# Shaping an antibody against a heavy-metal-associated domain

How do you grip a surface where greasy side chains, charges and exposed backbone lie side by side? That is the problem posed by this heavy-metal-associated domain-containing protein from Bacteriovoracaceae. Our binder is an antibody Fv, numbered sequentially along each chain. Every structure and outcome here comes from computation, and none from experiment.

The target: MNKMVLVLSLIFSQSIFAAGKIDITVKGMVCSFCSQGITKKFKEEGVKDVKVDLTNHLVSLELADNQKLDNARIETILKDSGYGVEKIEIK

The starting antibody: VH: EVQLVESGGGLVQPGGSLRLSCAASGFTVSGGGMHWVRQAPGKGLEWVASIYLFFDMTSYADSVKGRFTISADTSKNTAYLQMNSLRAEDTAVYYCARSFFGALDYWGQGTLVTVSS VL: DIQMTQSPSSLSASVGDRVTITCRASQSILLGLAWYQQKPGKAPKLLIYSASSLQSGVPSRFSGSRSGTDFTLTISSLQPEDFATYYCQQSWDIRGTFGQGTKVEIK

In silico complex, binder last:
């Protein structure tokens, strides 16, 4: 009884690693043209999709399968774009 | 310490050319944006040109488009404004500035360009 | 281009007064607005970025606010060193246009 519950939990847990999503709250992102530039740079990193929400100052990344993109690299890309990072949330 | 030092201003005849330089220290010109802003004697601030090296983007005011070229050299950490076909109305103090967080947070002290016969 | 209409063109006020300068954008620019102070013979100095964020080292008597396309710079208690010309600039578009400026004179 306890073994079946543990096995089901592990199976469901592993099924959520199909694709990574990252939400970034950005400081100073107040320009219409920066969505184009930021999108270009994250696409050059190989991410599958990029969404930029200028109202909520949010960059949403959908990673390619098995792609890794660490916080240090995200912060470097945004710093080179002239912006800061307030928060990074891995989904 | 962030510093911007403009140079290359001077007196030039109409139709002439000048190249302004903006030597940066305390940051790399490849990050954020670099800008030229001018101020004619007794007048307000006028944006002239911008370069975002990281984005491969440049932009110019209509009054200078086709005559001025903004560029940067990362090995010298320096931005430039090549000014061709100069006119009397180009007479101004030219400031370079860096942008970060969507604003011009550091400015040079300016270099005077006088276009006169 | 996005026009930035600044008012008033000039004002006179006494030390200790609350001073308000407005800037109106010709279209929505969200929070893409900065305020600068310029004293005679000096380069401009950033005061406020992103409409309401205070730049490091700027006294807390300076503040910025937004209502739609109307932006306000407020000096809560005017000091003698605040004699200057103030400019807004939109940074929403890559062609970052300035307002025409507001000269603040201390009586």
């Amino acid at each position: 009884m306890n073994k079946m519950v543990l096995v089901l939990s592990l199976i469901f847990s592993q099924s959520i690693f199909a694709a990574g999503k990252i939400d970034i709250t950005v400081k100073g992102m107040v320009c219409s043209f920066c969505s184009q530039g930021i999108t270009k740079k994250f696409k050059e990193e190989g991410v599958k999709d990029v969404k930029v929400d200028l109202t909520n100052h949010l960059v949403s990344l959908e990673l390619a399968d098995n792609q890794k993109l660490d916080n240090a690299r995200i912060e470097t890309i945004l710093k080179d774009s002239g912006y800061g990072v307030e928060k990074i949330e891995i989904k | 310490e962030v510093q911007l030092v403009e140079s290359g201003g001077g007196l030039v005849q109409p139709g002439g050319s000048l190249r302004l330089s903006c030597a940066a220290s305390g940051f790399t010109v490849s990050g954020g944006g670099m800008h030229w802003v001018r101020q004619a004697p007794g007048k307000g601030l006028e944006w002239v040109a911008s370069i975002y090296l990281f984005f491969d983007m440049t932009s110019y005011a209509d009054s200078v488009k086709g005559r001025f070229t903004i560029s940067a050299d990362t090995s010298k950490n320096t931005a430039y404004l090549q000014m061709n076909s100069l006119r009397a109305e180009d007479t101004a103090v030219y400031y370079c500035a860096r942008s970060f967080f969507g604003a011009l947070d550091y400015w040079g002290q300016g270099t005077l360009v006088t276009v006169s016969s | 281009d996005i026009q930035m209409t600044q008012s008033p063109s000039s004002l006179s006020a006494s030390v200790g007064d609350r001073v308000t300068i407005t800037c109106r954008a010709s279209q929505s620019i969200l929070l893409g607005l900065a305020w600068y102070q310029q004293k005679p013979g000096k380069a401009p100095k950033l005061l406020i970025y992103s409409a309401s964020s205070l730049q490091s080292g700027v006294p807390s008597r300076f503040s910025g606010s937004r209502s739609g396309t109307d932006f306000t710079l407020t000096i809560s208690s005017l000091q003698p060193e605040d004699f200057a010309t103030y400019y807004c600039q939109q940074s929403w578009d890559i062609r970052g246009t300035f307002g025409q400026g507001t000269k603040v004179e201390i009586k």

At the outset, heavy-chain F54 and F55 rest on the target's helices, and heavy-chain F100 and F101 lie around target G82. Heavy-chain Y52 and light-chain I94 share target F33, while light-chain W92 hydrogen-bonds to target S32. We compare each candidate with the running best, beginning with this design.

## Heavy-chain D56W

With D56W, the candidate ranks lower. The aspartate only grazes target K40, and tryptophan packs against it. Elsewhere, heavy-chain M57 picks up target F33, but heavy-chain F100 loses target K79. Perhaps the added packing cannot repay that loss, or the removal of a negative charge near a lysine.

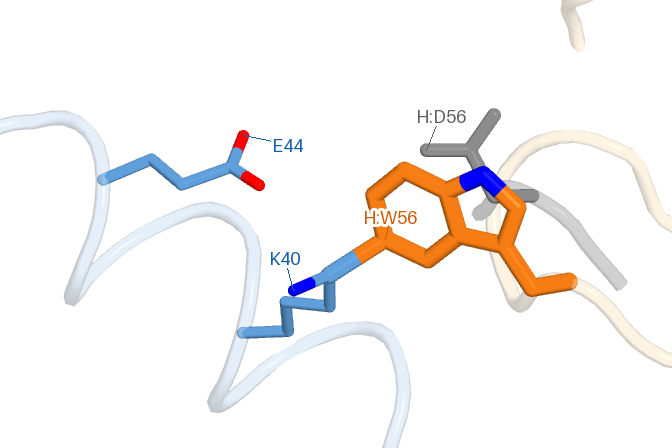
Heavy-chain D56W beside target K40 and E44, with the old side chain gray, the new one orange and target residues blue, as in all close-ups. Dashes in these pictures mark polar contacts in a single prediction; the discussion ignores those that don't recur across predictions.

## Heavy-chain D56N+F100D, light-chain D93E

Together, D56N+F100D+D93E ranks far lower. The model finds no reliable placement, so we have no new contacts to read. Both original aspartates are peripheral, whereas F100 packs on target K79 and G82. Losing that ring is a plausible cause, though not an isolated one.

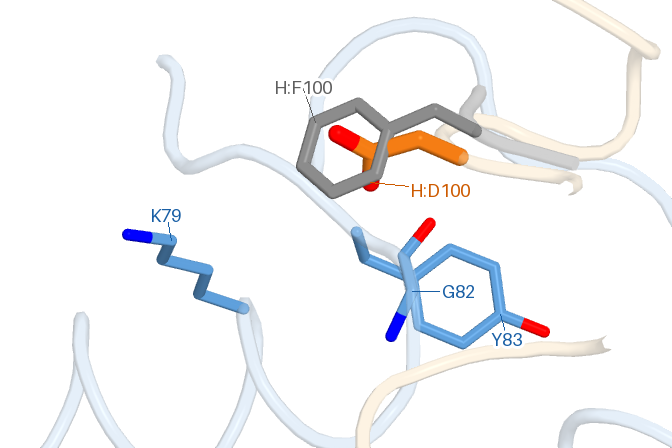
Heavy-chain F100D with target K79, G82 and Y83.

## Heavy-chain F54R+F101Q, light-chain W92T

F54R+F101Q+W92T is predicted to destabilize the complex severely, leaving its geometry uncertain. Three aromatics go at once: F54 from the target's helices, F101 from target K27, Y83 and G84, and W92 from target C31, S32 and L54. We cannot divide the blame among them.

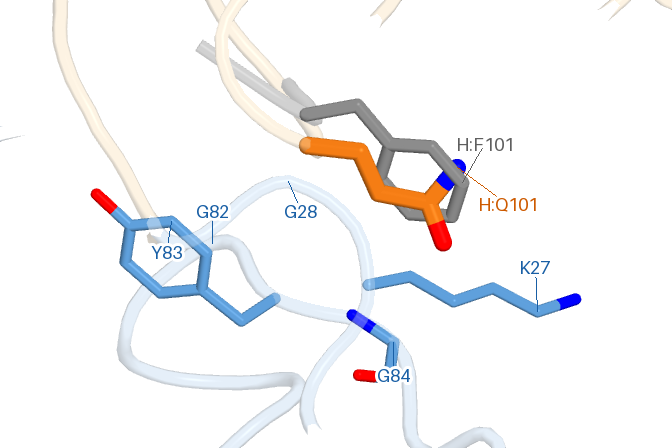
Heavy-chain F101Q with target K27, G28 and G82 to G84.

## Heavy-chain Y52H, light-chain L30E+W92Y

The combination Y52H+L30E+W92Y ranks lower. Histidine still meets target F33, and glutamate trades packing on target L54 for a hydrogen bond to target T55. Tyrosine keeps the hydrogen bonds to target S32 but no longer covers C31 or L54. Reduced nonpolar contact may be the cost.

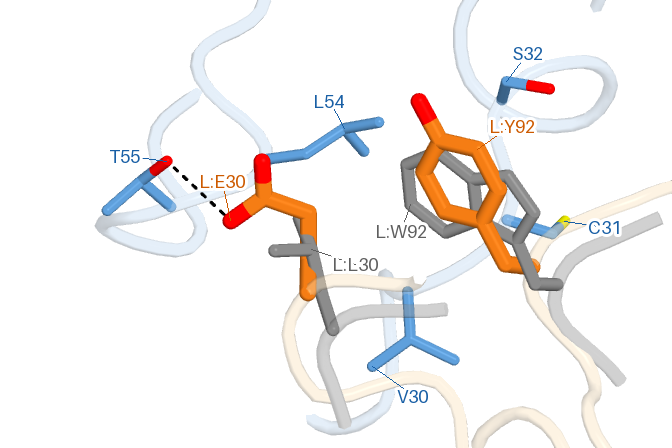
Light-chain W92Y+L30E with target V30, C31, S32, L54 and T55.

## Heavy-chain F55W

F55W is predicted to stabilize the complex, and it becomes the running best. Phenylalanine touches target G37, I38 and S81. Tryptophan gives up I38 but adds F33, C34 and Y83, a hydrogen bond to S81, and another from its own backbone to K40. Indole offers both a broader face and an NH donor, which probably suits this partly polar patch.

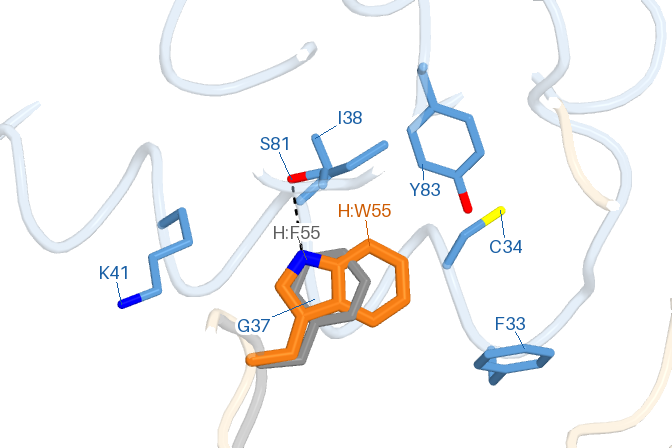
Heavy-chain F55W among target F33, C34, G37, I38, K41, S81 and Y83.

## Light-chain I94L

I94L ranks lower than the running best. Both isomers pack on target F33, so the contacts do not explain the difference.

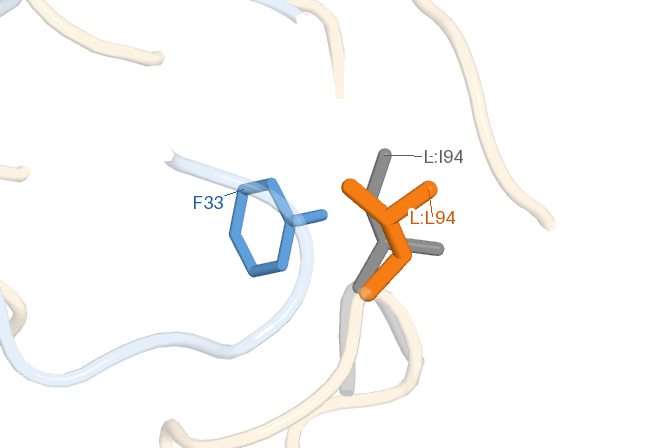
Light-chain I94L beside target F33.

## Heavy-chain G102N, light-chain Q55E+I94L

G102N+Q55E+I94L ranks higher, and we carry all three substitutions forward. Glycine hardly reaches the target, whereas asparagine packs on target V30, C31 and Y83 and hydrogen-bonds to Y83. Light-chain L31 also gains target V30.

Light-chain position 55 makes no lasting contact either way, and I94L has just ranked lower on its own. Asparagine filling a gap is therefore the likeliest explanation, but no candidate tests that substitution alone.

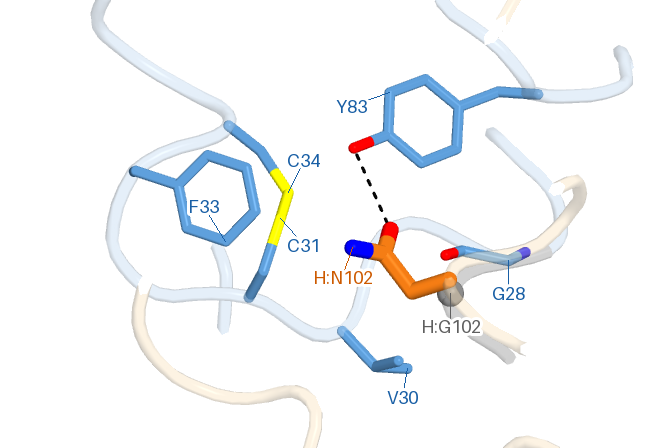
Heavy-chain G102N with target G28, V30, C31, F33, C34 and Y83.

## Heavy-chain G32R+Y52W+F100L

For G32R+Y52W+F100L, the model predicts a large destabilization. Arginine bonds to the backbone of target K79, replacing glycine's backbone pairing with target D80. Tryptophan retains target F33, but leucine keeps only target G82, losing K79 and Y83. Notice that heavy-chain F54, itself unchanged, loses target I77, D80 and its hydrogen bond to K41. The substitutions appear to unseat a neighbor.

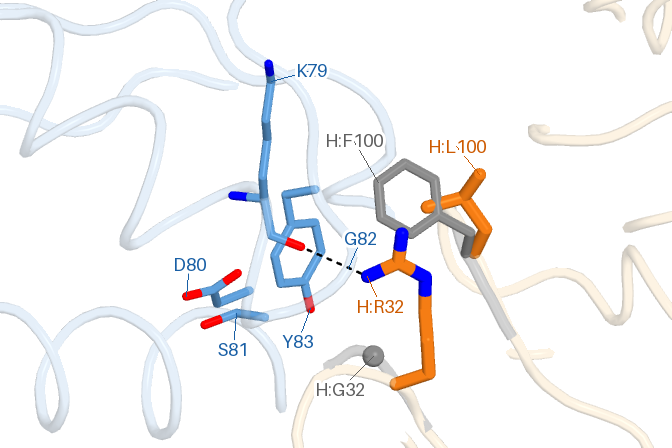
Heavy-chain G32R+F100L along target K79 to Y83.

## Heavy-chain F101N

F101N ranks about the same, so we keep phenylalanine. Asparagine gives up packing on target G28, Y83 and G84, but retains K27 and the backbone pairing with G82, and adds a hydrogen bond to the G84 backbone. Nearby contacts shift in both directions. Polar bonding seems able to compensate for the ring here.

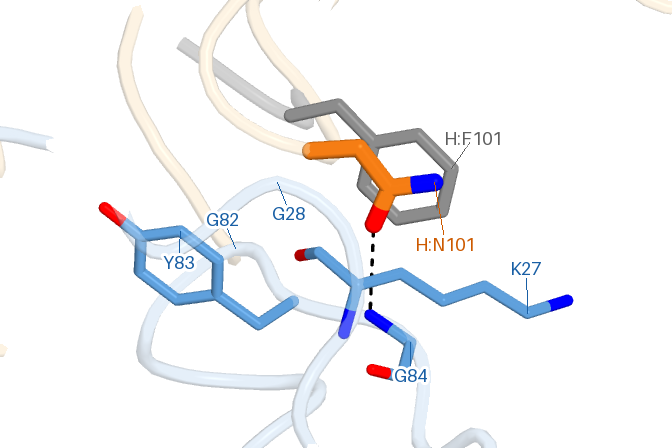
Heavy-chain F101N with target K27, G28 and G82 to G84.

## Heavy-chain G32R+Y52E, light-chain D93G

G32R+Y52E+D93G ranks far lower, with no trustworthy model of the complex. D93 contributes little direct contact. The other substitutions introduce charge where glycine pairs with target D80 and where tyrosine meets target F33, and either could be responsible.

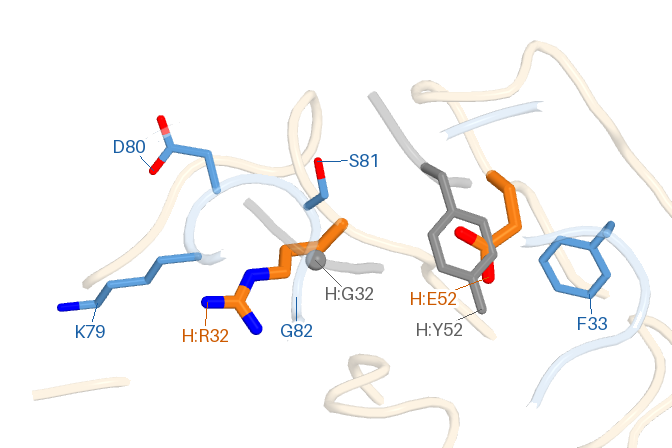
Heavy-chain G32R+Y52E with target F33 and K79 to G82.

## Heavy-chain T58I

T58I leaves the ranking essentially unchanged, and threonine stays. Neither residue touches the target consistently, so the extra hydrophobicity presumably has nothing to work on.

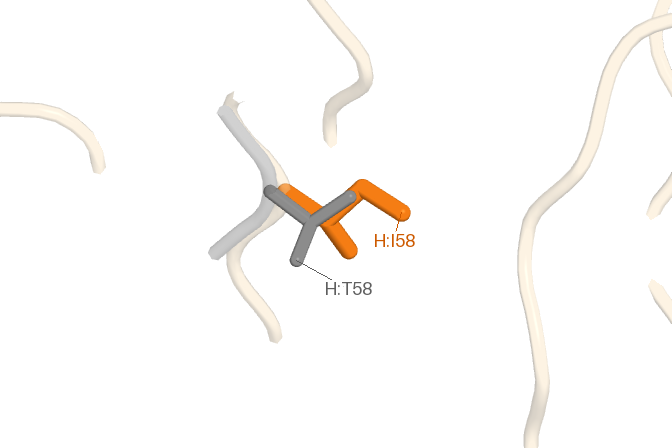
Heavy-chain T58I, with no target residue near enough to draw.

## Heavy-chain D56L+F100Y, light-chain L31G

D56L+F100Y+L31G is predicted to destabilize the complex. Leucine at 56 remains marginal to target K40, and tyrosine holds target K79 and G82 but loses Y83. Glycine nearly abandons target V30, and heavy-chain N102 swaps packing on V30 for a backbone-directed hydrogen bond. Light-chain L30 picks up target L54, apparently too little to offset the thinner packing.

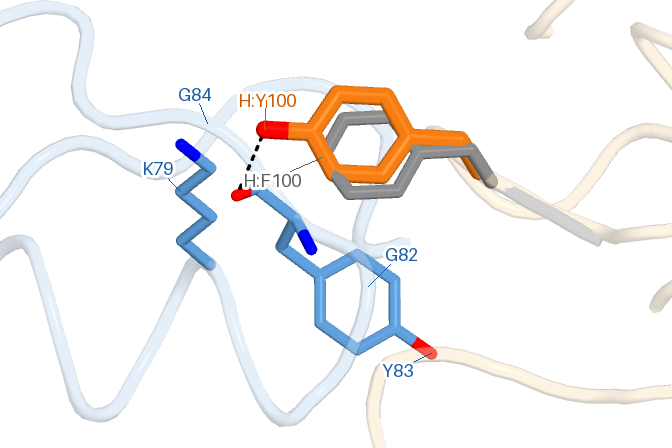
Heavy-chain F100Y with target K79 and G82 to G84.

## Heavy-chain Y52F+N102S, light-chain L94Y

Y52F+N102S+L94Y ranks below the running best. Both new rings still contact target F33. Serine bonds to the backbone of target G28, but asparagine's contacts with V30, C31 and Y83 vanish, and heavy-chain M57 loses target Q36. Serine may be too short, although the other substitutions could matter too.

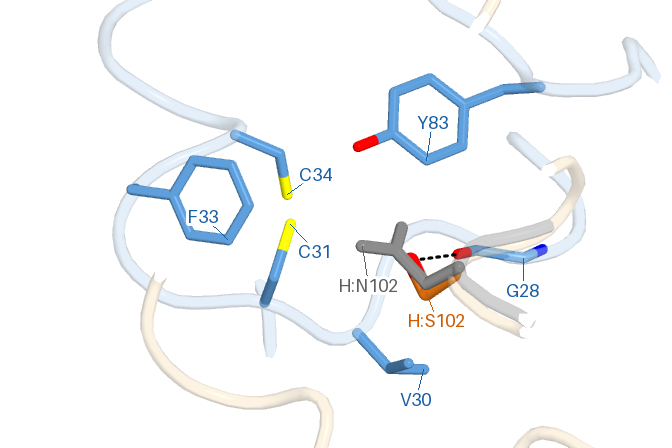
Heavy-chain N102S with target G28, V30, C31, F33, C34 and Y83.

## Heavy-chain G32L+F100D+N102T

With G32L+F100D+N102T, the ranking falls steeply and the model cannot settle on a placement. The replaced residues contact target D80, the stretch from K79 to Y83, and the loop at V30. This is another large drop involving F100D, again with accompanying changes.

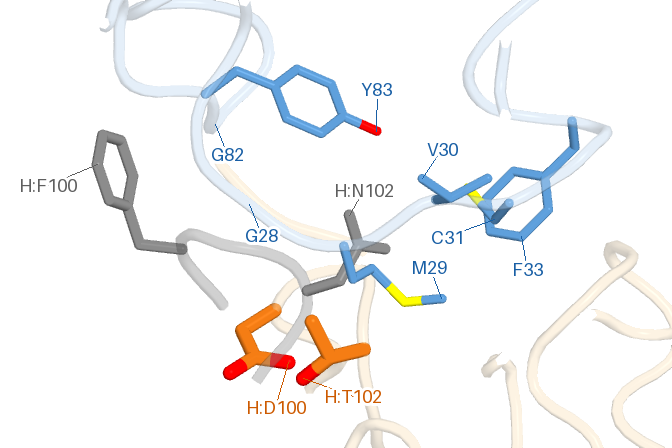
Heavy-chain N102T+F100D with target G28 to C31, F33, G82 and Y83.

## Heavy-chain Y52S

Y52S alone ranks far lower, and no dependable complex emerges. Tyrosine packs on target F33, and serine keeps a hydroxyl while discarding the ring, so bulk probably matters. Yet histidine, tryptophan and phenylalanine all preserve that contact in candidates that rank lower, so touching F33 is no guarantee.

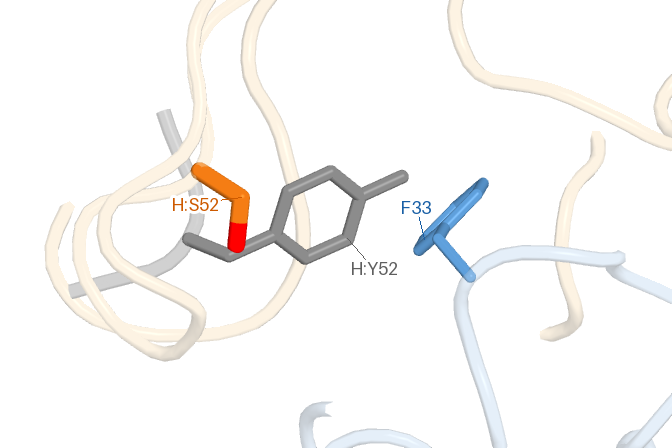
Heavy-chain Y52S beside target F33.

## Heavy-chain F54D

F54D is predicted to destabilize the complex greatly. Aspartate forms a salt bridge with target K41, but phenylalanine's packing on K41, I77, D80 and S81 disappears. Heavy-chain W55 gains packing on K41 while losing both hydrogen bonds, and heavy-chain F100 loses target Y83. An exposed charge pair seems a poor exchange for a well-seated ring, especially near the target's acidic D80.

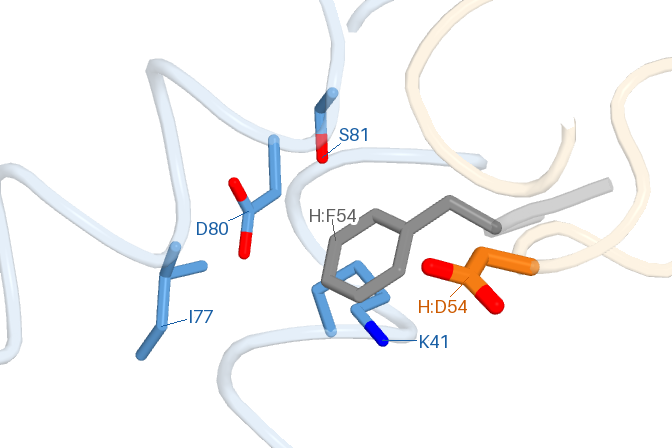
Heavy-chain F54D with target K41, I77, D80 and S81.

## What this target asks of a binder

The best design overall carries heavy-chain F55W+G102N and light-chain Q55E+I94L. It ranks higher than the start, and its predicted interface is moderately confident.

Its sequence: VH: EVQLVESGGGLVQPGGSLRLSCAASGFTVSGGGMHWVRQAPGKGLEWVASIYLFWDMTSYADSVKGRFTISADTSKNTAYLQMNSLRAEDTAVYYCARSFFNALDYWGQGTLVTVSS VL: DIQMTQSPSSLSASVGDRVTITCRASQSILLGLAWYQQKPGKAPKLLIYSASSLESGVPSRFSGSRSGTDFTLTISSLQPEDFATYYCQQSWDLRGTFGQGTKVEIK

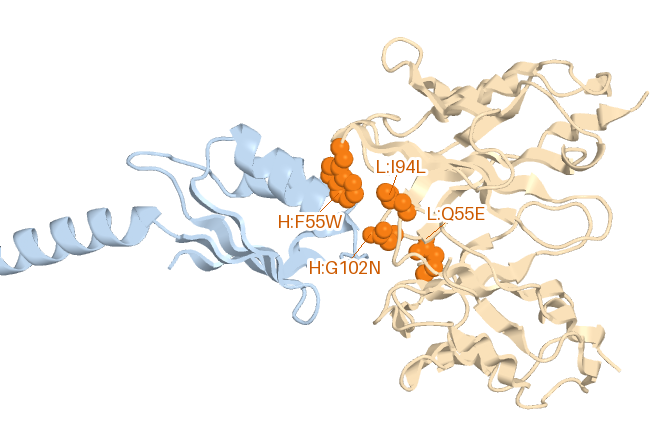
The final complex, with the target pale blue, the binder pale orange and side chains that differ from the start as orange spheres.

The predictions favor an aromatic core in the heavy chain: Y52 against target F33, F54 across target K41, I77, D80 and S81, and W55 combining broad packing with a hydrogen bond to target S81. Single substitutions support each of these.

With evidence only from combinations, they also favor heavy-chain glycine at 32 beside target D80, phenylalanine at 100, and asparagine at 102 reaching target Y83. The same caution applies to light-chain L31 and W92, which cover the target from V30 to S32.

Heavy-chain 101 accepts phenylalanine or asparagine, both preserving the backbone bond to target G82, and heavy-chain 58 tolerates isoleucine. Light-chain L94 and E55 have no demonstrated benefit of their own, and isoleucine ranks higher at 94 in the direct comparison.

The predictions argue against shrinking the ring at heavy-chain 52 to serine, adding tryptophan at peripheral heavy-chain 56, and trading the packing of heavy-chain F54 for a salt bridge, however inviting the target's lysines look.